User: The target is a tetratrico peptide repeat group 5 domain-containing protein from Gammaproteobacteria: MDDNLEVAIQLREQGQFKESRNVLHALIDAKQDIAQAHLHIAWSYDSQGFEREAVEHYELALSGELSLEDRFDALLGLASTLRSLGQYQKALTFFEQAVSEYPSAKQILPFYSMCLYNLGRHKQAITILLNLLIEETDNQAILNYQSAIKIYAQDIDKTW

The starting design is a 64-residue minibinder: MSRRERREREQLDRSLRKLGRSFGKNGSPSARIFASLVILVLRVMFPDDSDAIQEFEEEIMEAI

Predicted structure:
């Protein structure tokens, strides 16, 4: 990471979003770290709630060369931003791509479940969340109900 | 806090701010129950990020 990218990051963290983007656009104009610069421009817009602008730059970042870590952040950021704009099916495509490329990254799953819920896929969304609860909790009171929770994670409407 | 940890917290915060918009508009009881389950799971998965999750929970409660 060069000094100019670090300057842009610090400007964003200080709330100087336009100044941060000016530095990042200079990197793009100099043909340095183009995809990475777009990712950070997207984060700058995203932090300000300028979601349509953020989407444009997430897509530009993903069209270029990103490290594995940067690609993960771009996919999750794009998917989450598309969901907030009401573009649920397009967001789902990117959530599914993130899950496919990063199968151990469980932090995707709560946000993926929200997108499924928005699309009316409530049982699938609840299944994801109940399985996460069992897998991640160390609370013995919850674990005492693990067998029942697993059954309802497969079919929330189950009757006995 | 390392720079990687700060980056991850910022990403979580941005994603959480977006969650409230979808549920606040309609205020349906089933959407609020689902959001409560999401909050519970997030607290279990990210115990060190309770401030960001608390802000999301407060937004949901205000929409009620």
């Amino acid at each position: 990471m060069d000094d100019n990218l670090e300057v842009a990051i610090q400007l964003r963290e200080q709330g100087q979003f336009k100044e941060s983007r000016n530095v990042l656009h200079a990197l793009i104009d100099a043909k340095q770290d183009i995809a990475q610069a777009h990712l950070h421009i997207a984060w700058s817009y995203d932090s300000q709630g300028f979601e349509r602008e953020a989407v444009e730059h997430y897509e530009l970042a993903l069209s270029g060369e990103l490290s594995l870590e940067d690609r993960f952040d771009a996919l999750l950021g794009l998917a989450s931003t598309l969901r907030s704009l009401g573009q649920y099916q397009k967001a789902l495509t990117f959530f599914e791509q993130a899950v496919s490329e990063y199968p151990s990254a469980k932090q995707i799953l709560p946000f993926y479940s929200m997108c499924l819920y928005n699309l009316g896929r409530h049982k699938q969304a609840i299944t994801i969340l109940l399985n996460l609860l069992i897998e991640e909790t160390d609370n013995q009171a919850i674990l005492n109900y693990q067998s029942a929770i697993k059954i309802y994670a497969q079919d929330i409407d189950k009757t006995w | 806090m390392s720079r990687r940890e700060r980056r991850e917290r910022e990403q979580l915060d941005r994603s959480l701010r977006k969650l409230g918009r979808s549920f606040g508009k309609n205020g349906s009881p089933s959407a609020r129950i689902f959001a409560s389950l999401v909050i519970l799971v997030l607290r279990v998965m990210f115990p060190d990020d309770s401030d960001a999750i608390q802000e999301f929970e407060e937004e949901i409660m205000e929409a009620i």

Where does it sit?

Advisor: Its first helix lies along a polar stretch of the target that includes Arg12, Asp46 and Ser80. Its second covers a largely hydrophobic patch around target Met114, Tyr117 and Leu129. However plausible, all structures and binding effects here are computed, not measured.

User: Call the best design so far the template. The first mutant is R6D+R14Q+L42R. Binder Arg6 grazes target Glu13, Arg14 meets target Trp43 and Asp46, and Leu42 rests on target Pro110. Briefly, how does binding change?

Advisor: Predicted binding erodes, so the template stays. None of the new residues holds a contact, and binder Glu10 loses its salt bridge to target Arg12. Lost packing and charge pairing may both contribute.

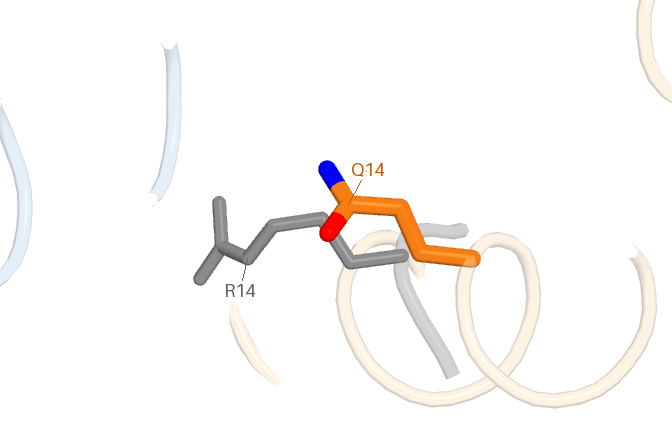
R14Q, with the old binder laid onto the new pose, has the old side chain gray and the new orange; target residues, blue in close-ups, are too distant to appear. The close-ups each come from a single predicted structure, whose polar contacts are dashed; the text counts only contacts that most of the models share.

User: Binder Ser15 touches target Phe111, and Phe34 spans target Ser113, Met114, Tyr117, Ala125, Ile126 and Leu129. Would S15Q+F34L outcompete the template?

Advisor: Yes, it is predicted to, and it becomes the template. Gln15 keeps target Phe111, reaches Leu76 and hydrogen-bonds to Ser80, while Leu34 retains target Met114, Tyr117 and Leu129. The longer polar reach may help, though either replacement could be responsible.

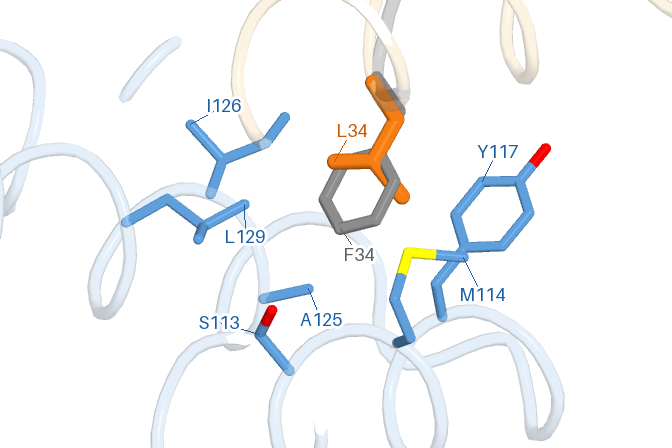
F34L is shown with target Met114, Tyr117, Ile126 and Leu129.

User: Binder Arg17 forms a salt bridge with target Asp46 and hydrogen-bonds to its backbone. Would switching to R17N improve our hit?

Advisor: No, it is a predicted setback. Asn17 has no lasting contact, probably because a short, neutral amide lacks the reach and charge for that acidic spot.

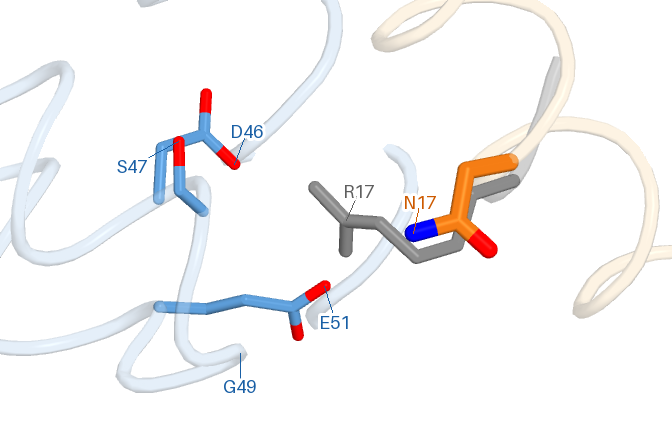
R17N is shown with target Asp46, Ser47 and Glu51.

User: Binder Glu10 pairs with target Arg12, while Lys18 pairs with target Asp46 and lies against Ser80, Thr81 and Ser84. Does E10W+K18N bind better than the template?

Advisor: No, modelled binding declines. Trp10 leans on target Arg12 and Trp43, but Asn18 only skims the lysine's partners. Giving up the original salt bridges plausibly costs more than the new packing returns, even with binder Arg14 and Arg21 now pairing with target Asp46.

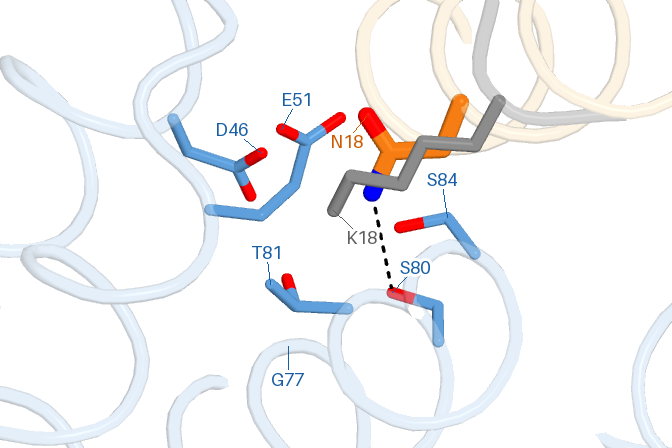
K18N is shown with target Asp46, Ser80, Thr81 and Ser84.

User: Binder Val44 sits against target Glu136 and Thr137. Tell me plainly whether V44A helps or harms.

Advisor: It helps in the prediction and is carried forward. Ala44 touches the same residues, so the contacts don't explain the gain.

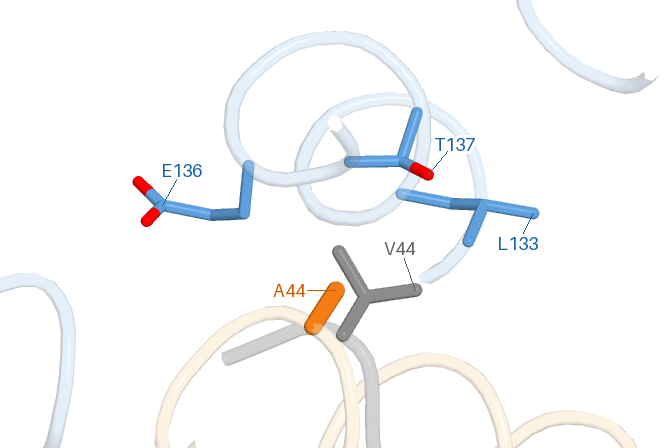
V44A is shown with target Leu133, Glu136 and Thr137.

User: Binder Gln15 contacts target Ser80 and Phe111, Phe23 touches target Met114, and Ala31 now has no stable partner. How does Q15E+F23L+A31F change binding?

Advisor: It boosts predicted binding and becomes the template. Glu15 keeps those contacts despite nearing the like charge of target Asp46, and Leu23 disengages. Phe31 lies against target Tyr117, with a backbone hydrogen bond too. That aromatic packing may drive the gain, but its effect is not isolated.

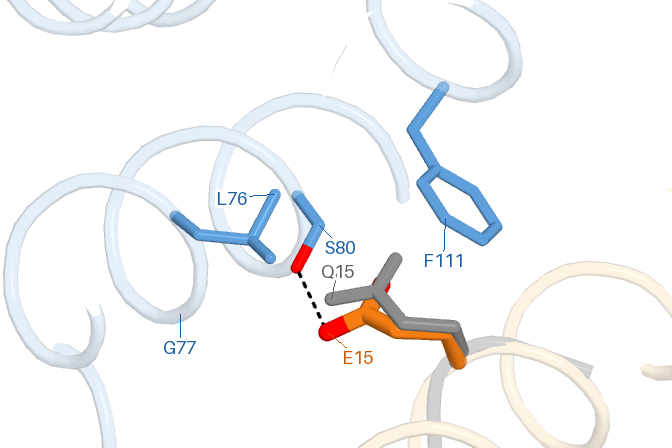
Q15E is shown with target Leu76, Ser80 and Phe111.

User: Binder Gln11 touches target Leu76, Glu15 meets target Ser80 and Phe111, and Leu42 covers target Pro110 and Phe111. Would Q11E+E15A+L42R outcompete the template?

Advisor: No, it is expected to lose badly. No reliable bound arrangement emerges, so new contacts cannot be described. Removing a hydrogen bond while putting charges beside hydrophobic residues is a possible cause.

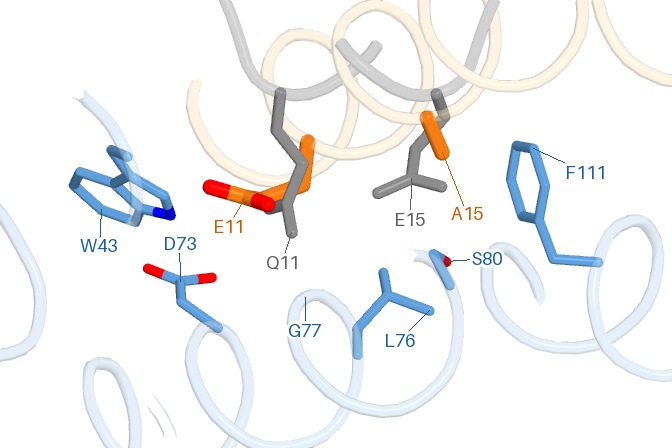
E15A and Q11E are shown with target Asp73, Leu76, Ser80 and Phe111.

User: Binder Arg14 lies along target Trp43, Asp46 and Ser47, near the like charge of Arg12. Would adopting R14W improve our hit?

Advisor: No, it is a large predicted setback. Trp14 contacts target Arg12 and Trp43 and hydrogen-bonds to Ser47, while binder Lys18 loses its hydrogen bond to target Ser80. The contacts hardly explain so large a drop; perhaps a flexible cation suits the space beside target Asp46 better than a rigid ring.

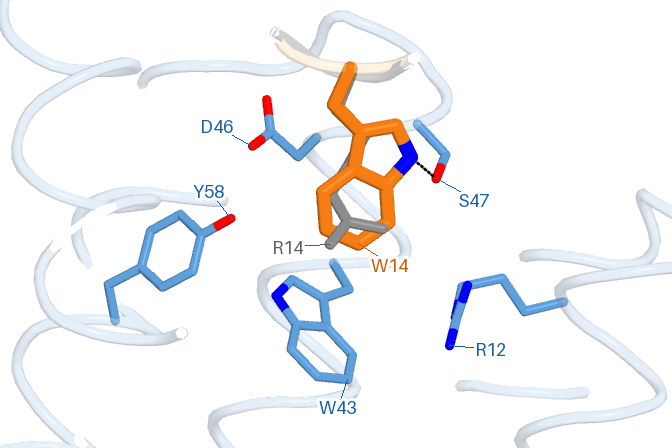
R14W is shown with target Arg12, Trp43, Asp46 and Ser47.

User: Binder Lys25 hydrogen-bonds to the backbone of target Ser84, Phe31 rests on target Tyr117, and Leu42 on target Pro110 and Phe111. Does K25G+F31M+L42R improve on the template?

Advisor: No, computed binding declines sharply. Met31 still touches target Tyr117, but Gly25 and Arg42 lack steady partners. Each mutant containing L42R loses, suggesting that charge suits this nonpolar spot poorly, although other replacements always accompany it.

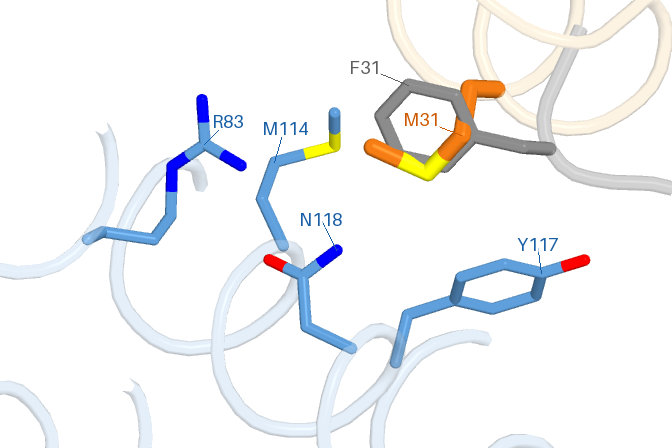
F31M is shown with target Met114, Tyr117 and Asn118.

User: Binder Leu19 touches target Met114, Ser30 hydrogen-bonds to target Tyr117, and Phe46, in a binder loop, meets target Gln107. Does L19I+S30G+F46N help or harm?

Advisor: It helps predicted binding and becomes the template. Ile19 keeps target Met114, Gly30 just brushes Tyr117, and Asn46 lets go. Binder Lys18 gains packing against target Thr81, and binder Phe31 against target Met114, so the benefit may come from neighbours settling better.

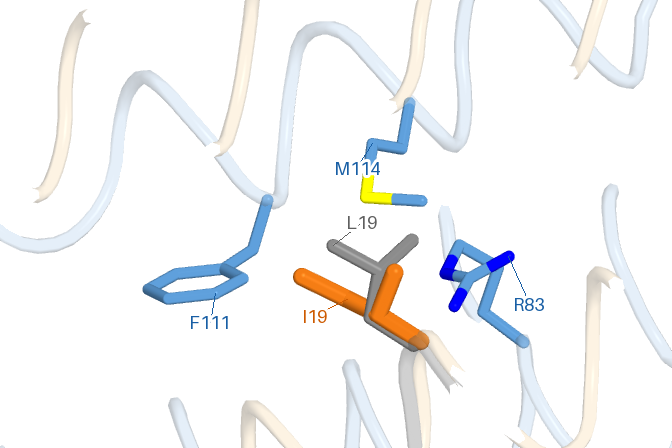
L19I is shown with target Arg83, Phe111 and Met114.

User: Binder Glu15 contacts target Ser80 and Phe111 near Asp46, and Ser22 hydrogen-bonds to target Arg83. What does E15Q+S22Q do to binding?

Advisor: It leaves predicted binding as is, and the template stays. Both glutamines preserve the hydrogen bonds. Repulsion from target Asp46 goes, but binder Lys18 loses hydrogen bonds to target Ser80 and Thr81, possibly cancelling the benefit.

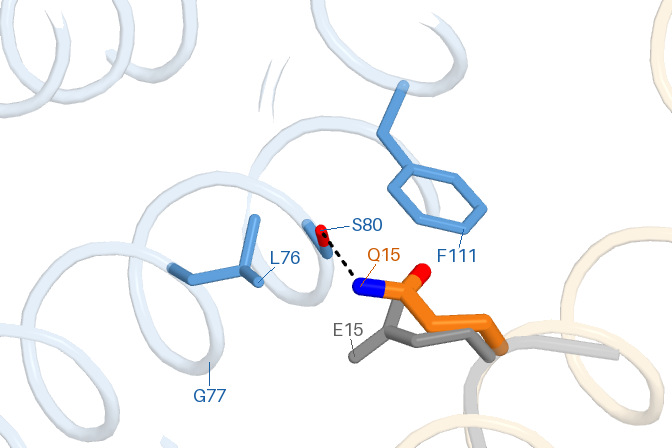
E15Q is shown with target Leu76, Ser80 and Phe111.

User: Would E15Q alone, at that same contact with target Ser80 and Phe111, outcompete the template?

Advisor: Plausibly not; they are modelled as evenly matched. Gln15 keeps both partners, and binder Lys18 again loses those hydrogen bonds. Acid and amide appear to serve equally here.

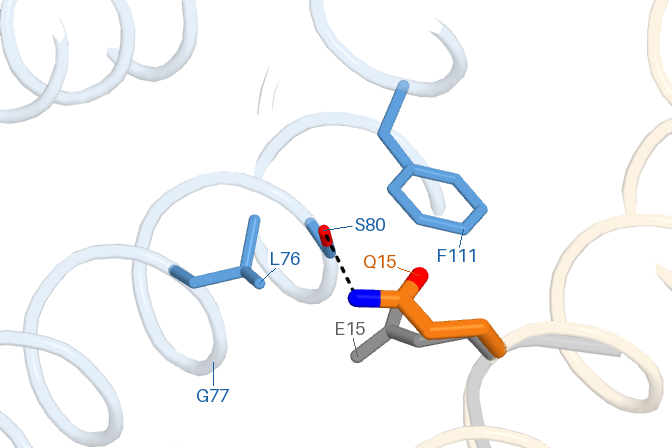
E15Q is shown beside target Gly77, Ser80 and Phe111.

User: Binder Leu37 touches target Leu129, while Ala63, in the third helix, has no regular contact. Would changing both along with Glu15, as E15Q+L37F+A63M, improve our hit?

Advisor: No, the prediction is a lateral change. Gln15 behaves as before and Met63 stays unengaged. Phe37 spreads over target Ile126, Leu129, Leu130 and Leu133, so broader contact need not bring a net gain.

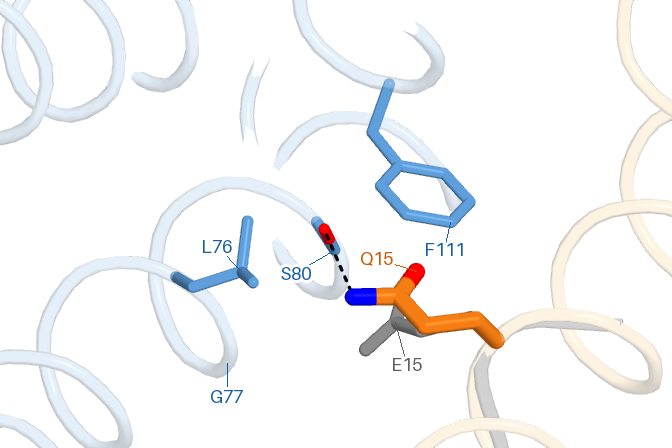
E15Q is shown among target Leu76, Gly77, Ser80 and Phe111.

User: Binder Lys25 engages target Glu51 and the Ser84 backbone, with binder Glu15 and Leu37 placed as before. Does E15Q+K25E+L37F bind better than the template?

Advisor: No, computed binding is on a par. Gln15 keeps its partners, Glu25 only grazes target Ser84, and Phe37 covers target Leu129, Leu130 and Leu133. The lysine's salt bridge may be dispensable, or the added packing may offset its loss.

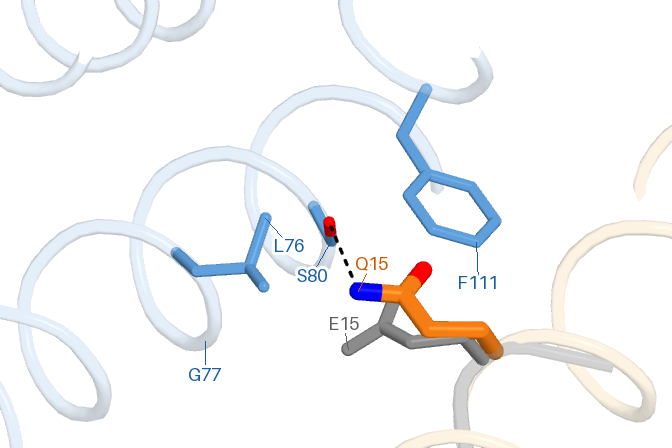
E15Q is shown near target Leu76, Ser80 and Phe111.

User: Binder Glu8 and Arg32 have no firm contacts, and Gly30 skims target Tyr117. Plainly, does E8R+G30S+R32F help or harm?

Advisor: Neither, really, by prediction. Arg8 and Phe32 remain unengaged. Ser30 regains its hydrogen bond to target Tyr117 while binder Phe31 loses its own, perhaps an even trade.

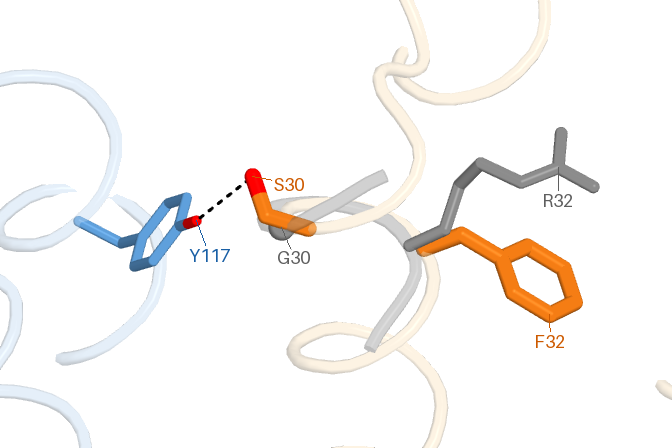
G30S and R32F are shown with target Tyr117.

User: Binder Ser22 hydrogen-bonds to target Arg83. How does S22Q alone change binding?

Advisor: Expected binding is about unchanged. Gln22 makes the same bond, suggesting that either polar side chain suffices.

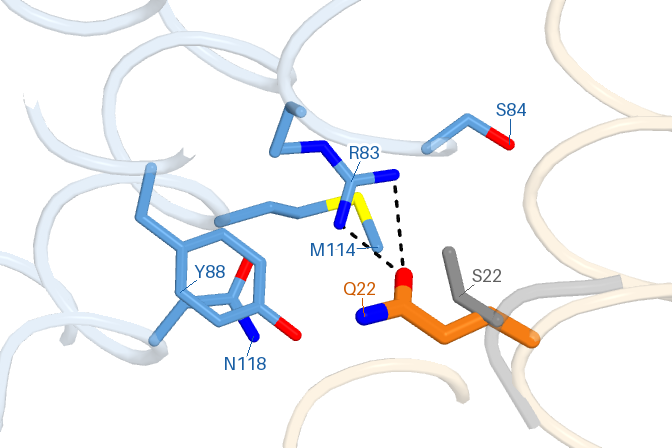
S22Q is shown with target Arg83, Ser84 and Tyr88.

User: Which design comes out best overall?

Advisor: The template carrying Q15E on top of S15Q, together with L19I, F23L, S30G, A31F, F34L, V44A and F46N, is predicted to bind far better than the start, with a confidently modelled interface: MSRRERREREQLDRELRKIGRSLGKNGSPGFRILASLVILVLRAMNPDDSDAIQEFEEEIMEAI

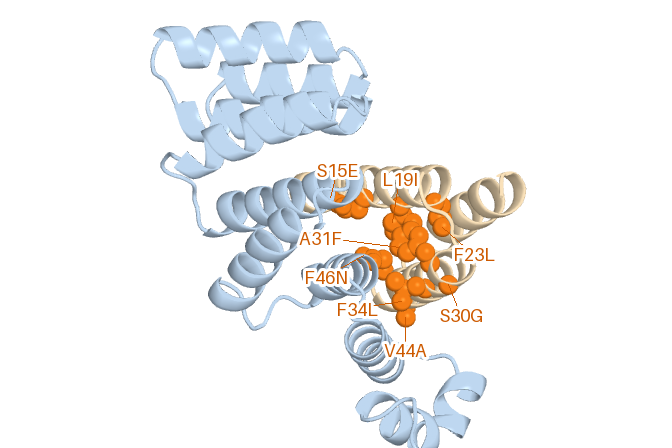
The final complex has the target pale blue, the binder pale orange and side chains differing from the start as orange spheres.

User: What does this target want from a binder?

Advisor: On the binder's first helix, the predictions favor long, positive side chains near target Asp46. Single replacements support Arg14 and Arg17, although Arg17 has no steady contact in the final complex; support for Lys18 comes from a combined mutant. They also favor hydrogen-bonding residues: Glu or Gln at binder position 15 for target Ser80, and Ser or Gln at 22 for target Arg83.

On the second helix, the favored design presents a hydrophobic face: Phe31 against target Tyr117, Leu34 and Val38 against target Met114 and Leu129, and Leu42 against target Pro110 and Phe111. Extra bulk is not always rewarded, since Ala beats Val at 44 and mutants with Phe37 only draw level.

The predictions argue against tryptophan at binder position 14, asparagine at 17 and, less certainly, asparagine at 18 or arginine at 42.